# Reading a glutaredoxin surface through minibinder swaps

Our target was a glutaredoxin domain-containing protein from the plant group Euphyllophyta.

Target sequence: MTMMRSFSMAMLFFTLVSSISMVSSSPEAEFVKKTISSHKIVIFSKSSCPYCRRAKSVFGELDQVPHVVELDEREDGWNVQSALGEIVGRRTVPQVFINGKHIGGSDDTVEAHESGELAKLLGVSTKAEL

Its site offered the basic residues K46, R54, R90 and R91, the aromatic rings of Y51 and W78, and accessible loop backbone around V93, with S106 and D107 nearby.

We began with a 72-residue minibinder that met this surface mainly through its first two helices.

Starting sequence: PNFTPEEIEELKEMVRELIEIIYDLLDEKGIKGAPRIGDILELISNGVEDGHMPPDEGLRILIKIYRIVAAQ

Co-folded model of the target and the binder:
Amino acid sequence: MTMMRSFSMAMLFFTLVSSISMVSSSPEAEFVKKTISSHKIVIFSKSSCPYCRRAKSVFGELDQVPHVVELDEREDGWNVQSALGEIVGRRTVPQVFINGKHIGGSDDTVEAHESGELAKLLGVSTKAEL
Amino acid sequence: PNFTPEEIEELKEMVRELIEIIYDLLDEKGIKGAPRIGDILELISNGVEDGHMPPDEGLRILIKIYRIVAAQ
Repeated sequence: MTMMRSFSMAMLFFTLVSSISMVSSSPEAEFVKKTISSHKIVIFSKSSCPYCRRAKSVFGELDQVPHVVELDEREDGWNVQSALGEIVGRRTVPQVFINGKHIGGSDDTVEAHESGELAKLLGVSTKAEL
Repeated sequence: PNFTPEEIEELKEMVRELIEIIYDLLDEKGIKGAPRIGDILELISNGVEDGHMPPDEGLRILIKIYRIVAAQ
């Protein structure tokens, strides 16, 4: 019996490894995934965080109202933050998602705004051309 | 204070890694109700990323936090 049969066995092994490496299916991970997929703009935030306010202000400049999850106002906030970290590799706040795409933290959001990428992702005009 | 741009990016990566290690240690110790430590980690992370805090200074502070948490 050979250790690996063929290309088909290699593909099966890769699929199994990927499945094992996938994020936990905890209730908190499910909540994070559902929230990201259910809203155009999601910010995982803490109400006491000045960097979170900076990220929110970017969307205010675009006349957009993000869906905000305030982790410090939830009983399960620590576990939600831990699940967020498993999904995106960083559990610090803010973490911003647009149309399911991870934008990043405060600095990443500001950079995407300044480059015009944020307006493009949201389908809005930069500057008031009206 | 005379770090090259590549050295600065390497130090920022070390900051990111150490923050995750500290969070993992808090989970292991069951200190998930210690929001002040989380708030401090958030300030250091964001300050290093946006250039307000030198990343080598951020590392020194994080090492102290790590030692405090590890002693719990």

All the structures and outcomes we will discuss were computed, and none was measured at the bench. Each variant was made from, and compared with, the best design so far, which we will call the template.

## N46L

Binder N46, on helix 2, rested against target Y51 and hydrogen-bonded to the backbone of target V93. Swapping it for leucine was predicted to be very harmful, leaving no reliable binding pose. Leucine is similar in size but has no amide, so the missing hydrogen bond was the likely cause.

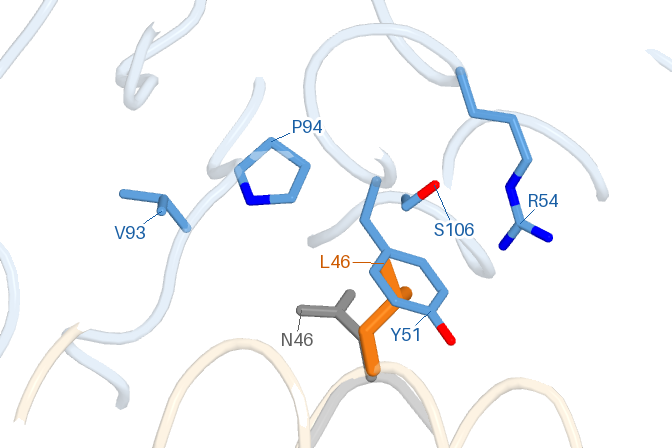
N46L near target Y51 and V93, with the old side chain gray, the new one orange and target residues blue. These views use one predicted model apiece and draw its polar contacts as dashes; the text follows the consensus of the predictions, so the two can differ.

## D27K and G47M

On binder helix 1, D27 hydrogen-bonded to target W78 and formed a salt bridge with target R91. On helix 2, the backbone of G47 bonded to target Y51. Together, these swaps were predicted to be strongly harmful, and no convincing complex emerged. Lysine may have repelled the arginine, or methionine may have crowded the tyrosine.

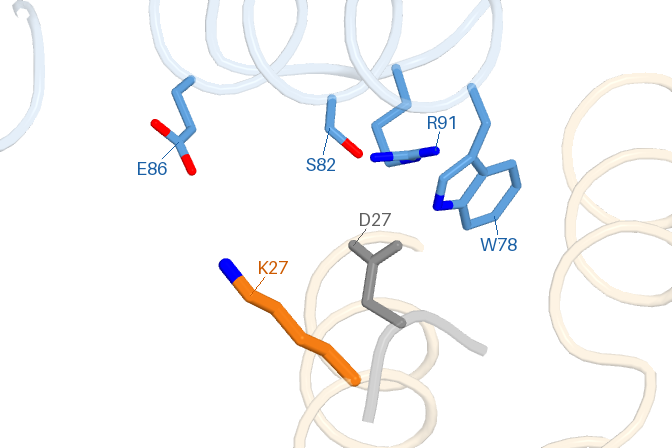
D27K beside target W78 and R91.

## D39E

Binder D39, on helix 2, made a salt bridge with target K46. Glutamate kept the charge, yet it was predicted to be very harmful. The binder could no longer be placed with confidence, which suggested that this pairing depended on side-chain length as well as charge.

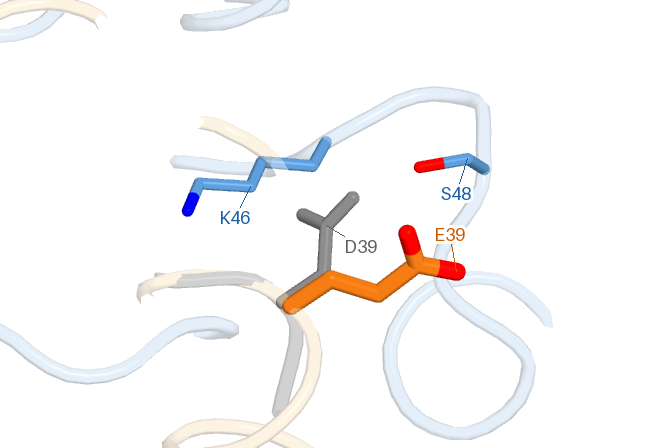
D39E with target K46 and S48.

## E49D

Further along helix 2, binder E49 only grazed target D107. Shortening it to aspartate was predicted to be helpful, and this variant became the template.

D49 formed a salt bridge with target R90, which plausibly outweighed the cost of lying against the like-charged D107. Elsewhere, binder R16 and E20 settled against target R90, and binder A34 replaced K32 against target W78. Binder E42 lost its hydrogen bond to the backbone of target V93, and binder D50 its packing against target Y51.

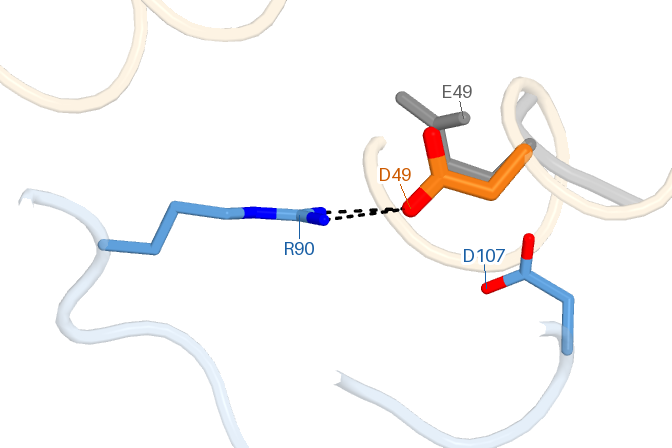
E49D with target R90 and D107.

## D39Y and E42V

Both of these helix 2 acids paired with target K46, and E42 also touched target T92 and V93 and hydrogen-bonded to target Q81. The double swap was predicted to be severely harmful, with no dependable pose. Removing both of the lysine's partners was a likely reason, though we cannot divide the blame.

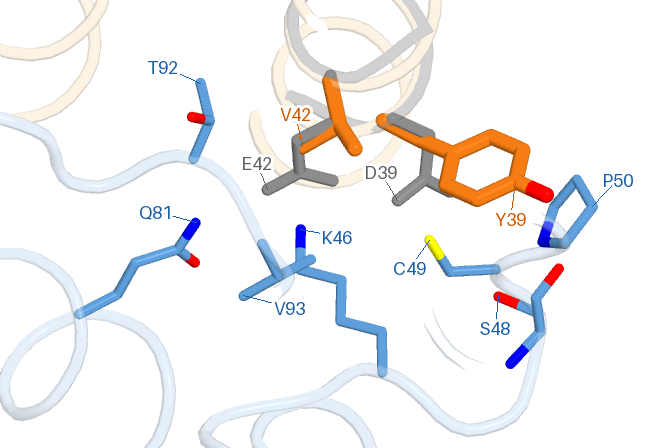
D39Y and E42V around target K46, Q81, T92 and V93.

## S45E and N46S

On helix 2, binder S45 touched target T92 and hydrogen-bonded to target R90, while its neighbor N46 held target Y51 and V93. This pair was predicted to be very harmful, and the docking became uncertain. Glutamate may have been too large for its place, or serine too short to reach the target backbone.

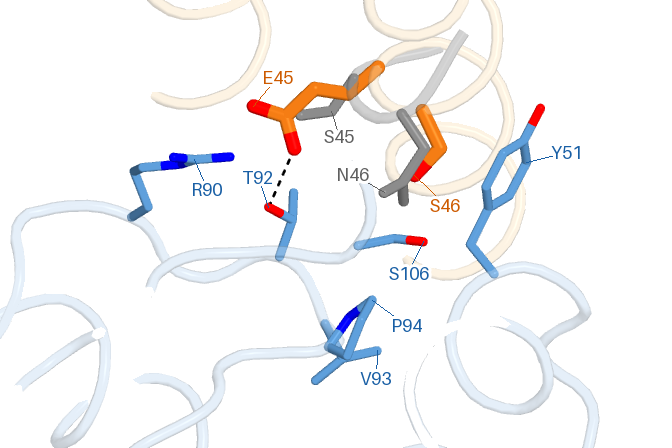
S45E and N46S near target Y51, R90, T92 and V93.

## D49A

The template's D49 paired with target R90 and lay against target D107. Trimming it to alanine was predicted to be strongly harmful, and no credible pose remained. Losing the salt bridge probably contributed, but the starting glutamate had docked without that bridge, so the contacts explain only part of the result.

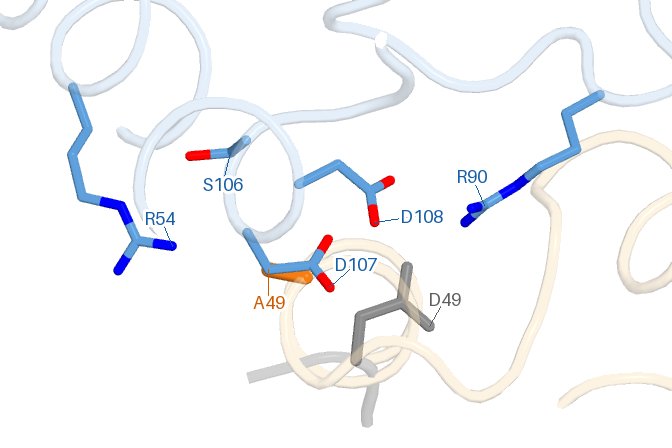
D49A near target R90 and D107.

## R16D

Binder R16, on helix 1, leaned on target R90, positive against positive. Reversing its charge was predicted to be harmless but no real gain, so the template kept arginine. D16 made a salt bridge with R90, while binder D49 eased off target D107 and binder K32 replaced A34 against target W78. Perhaps the new pair gained little over contact with water.

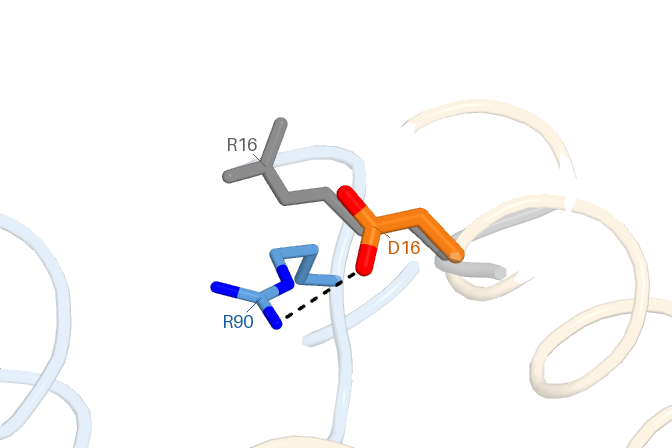
R16D beside target R90.

## E42D

Binder E42 paired with target K46, touched target T92 and V93, and hydrogen-bonded to target Q81. Removing one methylene was predicted to be very helpful, and the swap joined the template.

D42 gave up the Q81 bond but kept the salt bridge and its contacts with T92 and V93. Binder Y23, L43 and D50 gained packing against target Q81, P50 and Y51, respectively. The shorter acid may have let the helices seat more snugly.

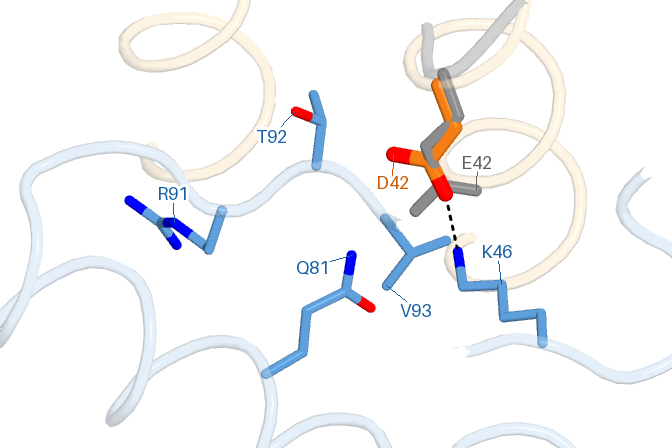
E42D among target K46, Q81, T92 and V93.

## E20A

On helix 1, binder E20 touched target R90 and engaged both the backbone and the charge of target R91. Alanine was predicted to be harmless, and the template stood. A20 made no lasting contact, binder D24 lost its bridge to R91, and binder Y23 no longer pressed against target Q81. These interactions were apparently dispensable.

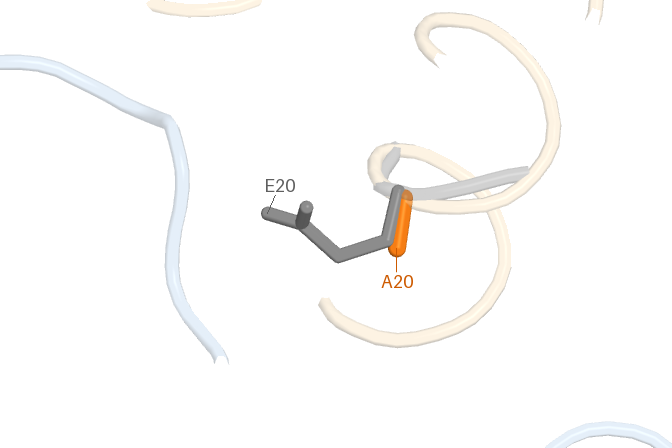
E20A on the binder, with no target residue near enough to be drawn.

## Y23D

Binder Y23, on helix 1, nestled against target W78, Q81 and R91 and hydrogen-bonded to that glutamine. Aspartate here was predicted to be severely harmful, leaving the binder without a trustworthy placement. A small charged group probably could not replace the ring's broad packing surface.

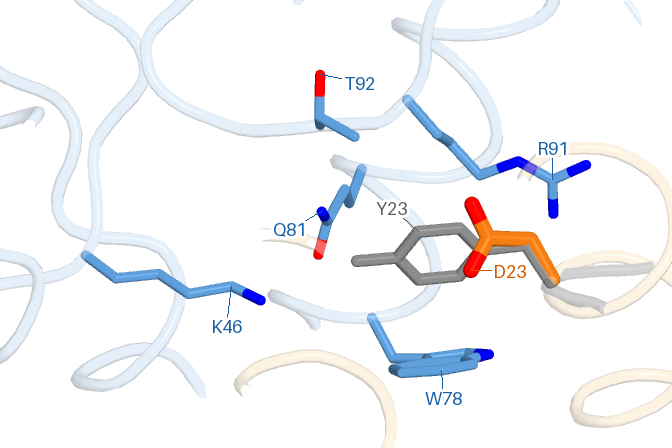
Y23D with target W78, Q81 and R91.

## E20V

Next, binder E20, with its contacts to target R90 and R91, became valine. This swap was predicted to be harmless and was not carried forward. Like alanine, valine found no steady partner and cost the same neighboring contacts, reinforcing the inference that this side chain contributed little.

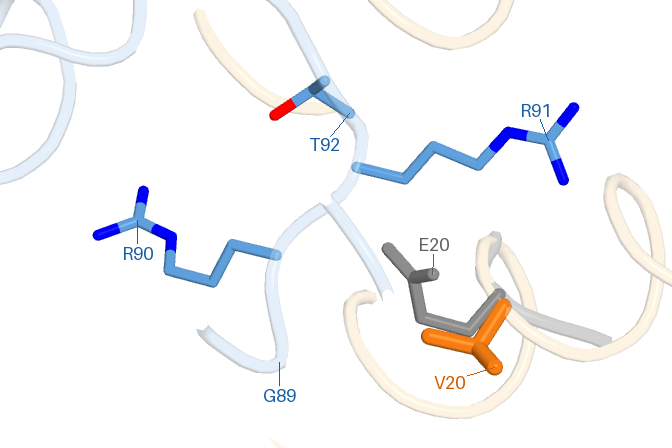
E20V beside target R90 and R91.

## D42A and N46S

Binder D42 paired with target K46 and touched target T92 and V93, while binder N46 met target Y51 and the V93 backbone. Shrinking both was predicted to be very harmful, with no well-defined complex. Either the lost charge or the lost amide could have been responsible.

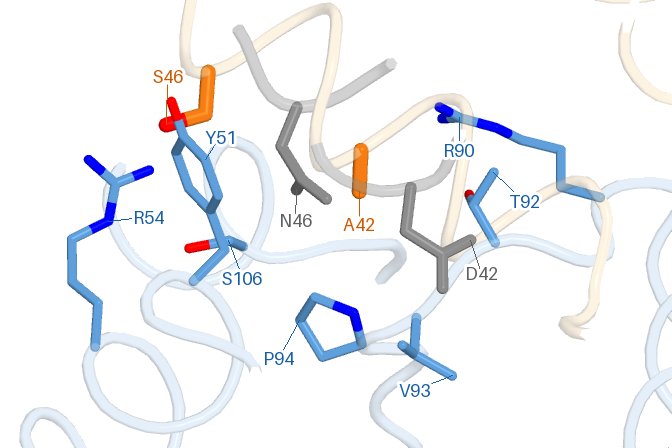
D42A and N46S near target Y51, T92 and V93.

## N46R

Here binder N46, set against target Y51 and bonded to target V93, became arginine. The change was predicted to be strongly harmful, and no reliable pose survived. Taken with leucine, this suggested a need for a side chain both compact and able to hydrogen-bond.

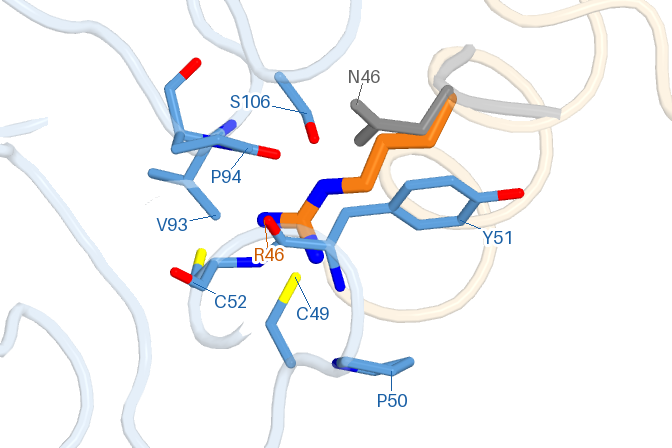
N46R among target Y51, V93 and P94.

## D27N and A34V

Binder D27 bonded to target W78 and paired with target R91, and binder A34, on helix 2, touched the same tryptophan. These two modest swaps were predicted to be very harmful, leaving the docking unresolved. Neutralizing the acid may have released the arginine, or valine may have crowded the ring.

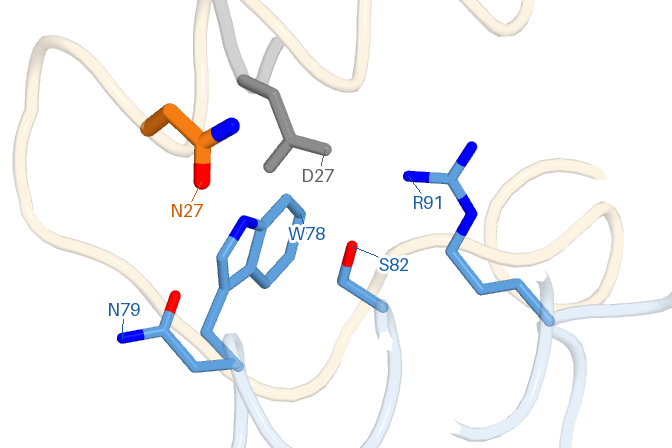
D27N beside target W78 and R91.

## D24E and D50H

Binder D24, on helix 1, paired with target R91. Binder D50, on helix 2, paired with target R54 and both touched and hydrogen-bonded to target Y51. The combination was predicted to be helpful and became the template.

E24 had no steady target contact, binder E20 lost its salt bridge to R91, and binder Y23 its packing against target Q81. H50, however, lay against target Y51, R54, S106 and D107, hydrogen-bonding to S106 and the D107 backbone. Binder R16 and D49 also regained packing against target R90 and D107, respectively. Histidine's wider footprint is a plausible explanation, but neither swap was tested alone.

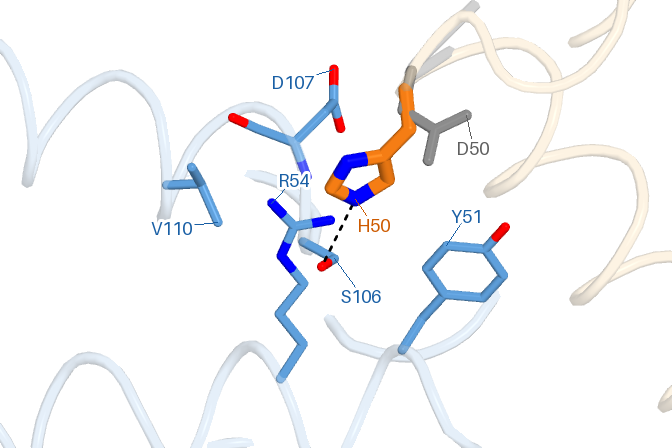
D50H with target Y51, R54, S106 and D107.

## What this target wants from a binder

The best design carried D24E, E42D, E49D and D50H. It was predicted to be far better than the start, with a confidently modelled interface.

Final sequence: PNFTPEEIEELKEMVRELIEIIYELLDEKGIKGAPRIGDILDLISNGVDHGHMPPDEGLRILIKIYRIVAAQ

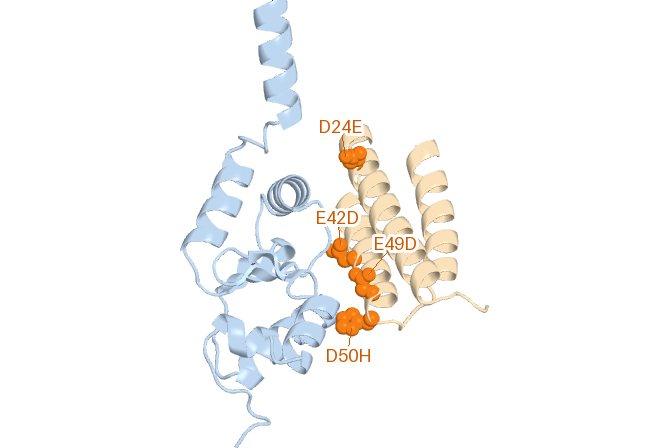
The final complex, with the target pale blue, the binder pale orange and side chains that differ from the start as orange spheres.

On binder helix 2, the predictions favored short acids: D39 and D42 facing target K46, and D49 facing target R90. They also favored the compact amide of N46 against the backbone of target V93. Histidine at binder position 50 looked suited to the patch around target S106, though it was seen only alongside E24.

On helix 1, they favored the aromatic Y23 against target W78 and R91, probably supported by an acid at position 27. Binder positions 16 and 20 tolerated the swaps tried.

The predictions argued against lengthening the three short acids, removing the charge at 49, trading the ring at 23 for a small acid, or putting a greasy or long side chain at 46. Extra bulk at binder positions 34, 45 and 47 also looked risky, although that evidence came only from paired swaps.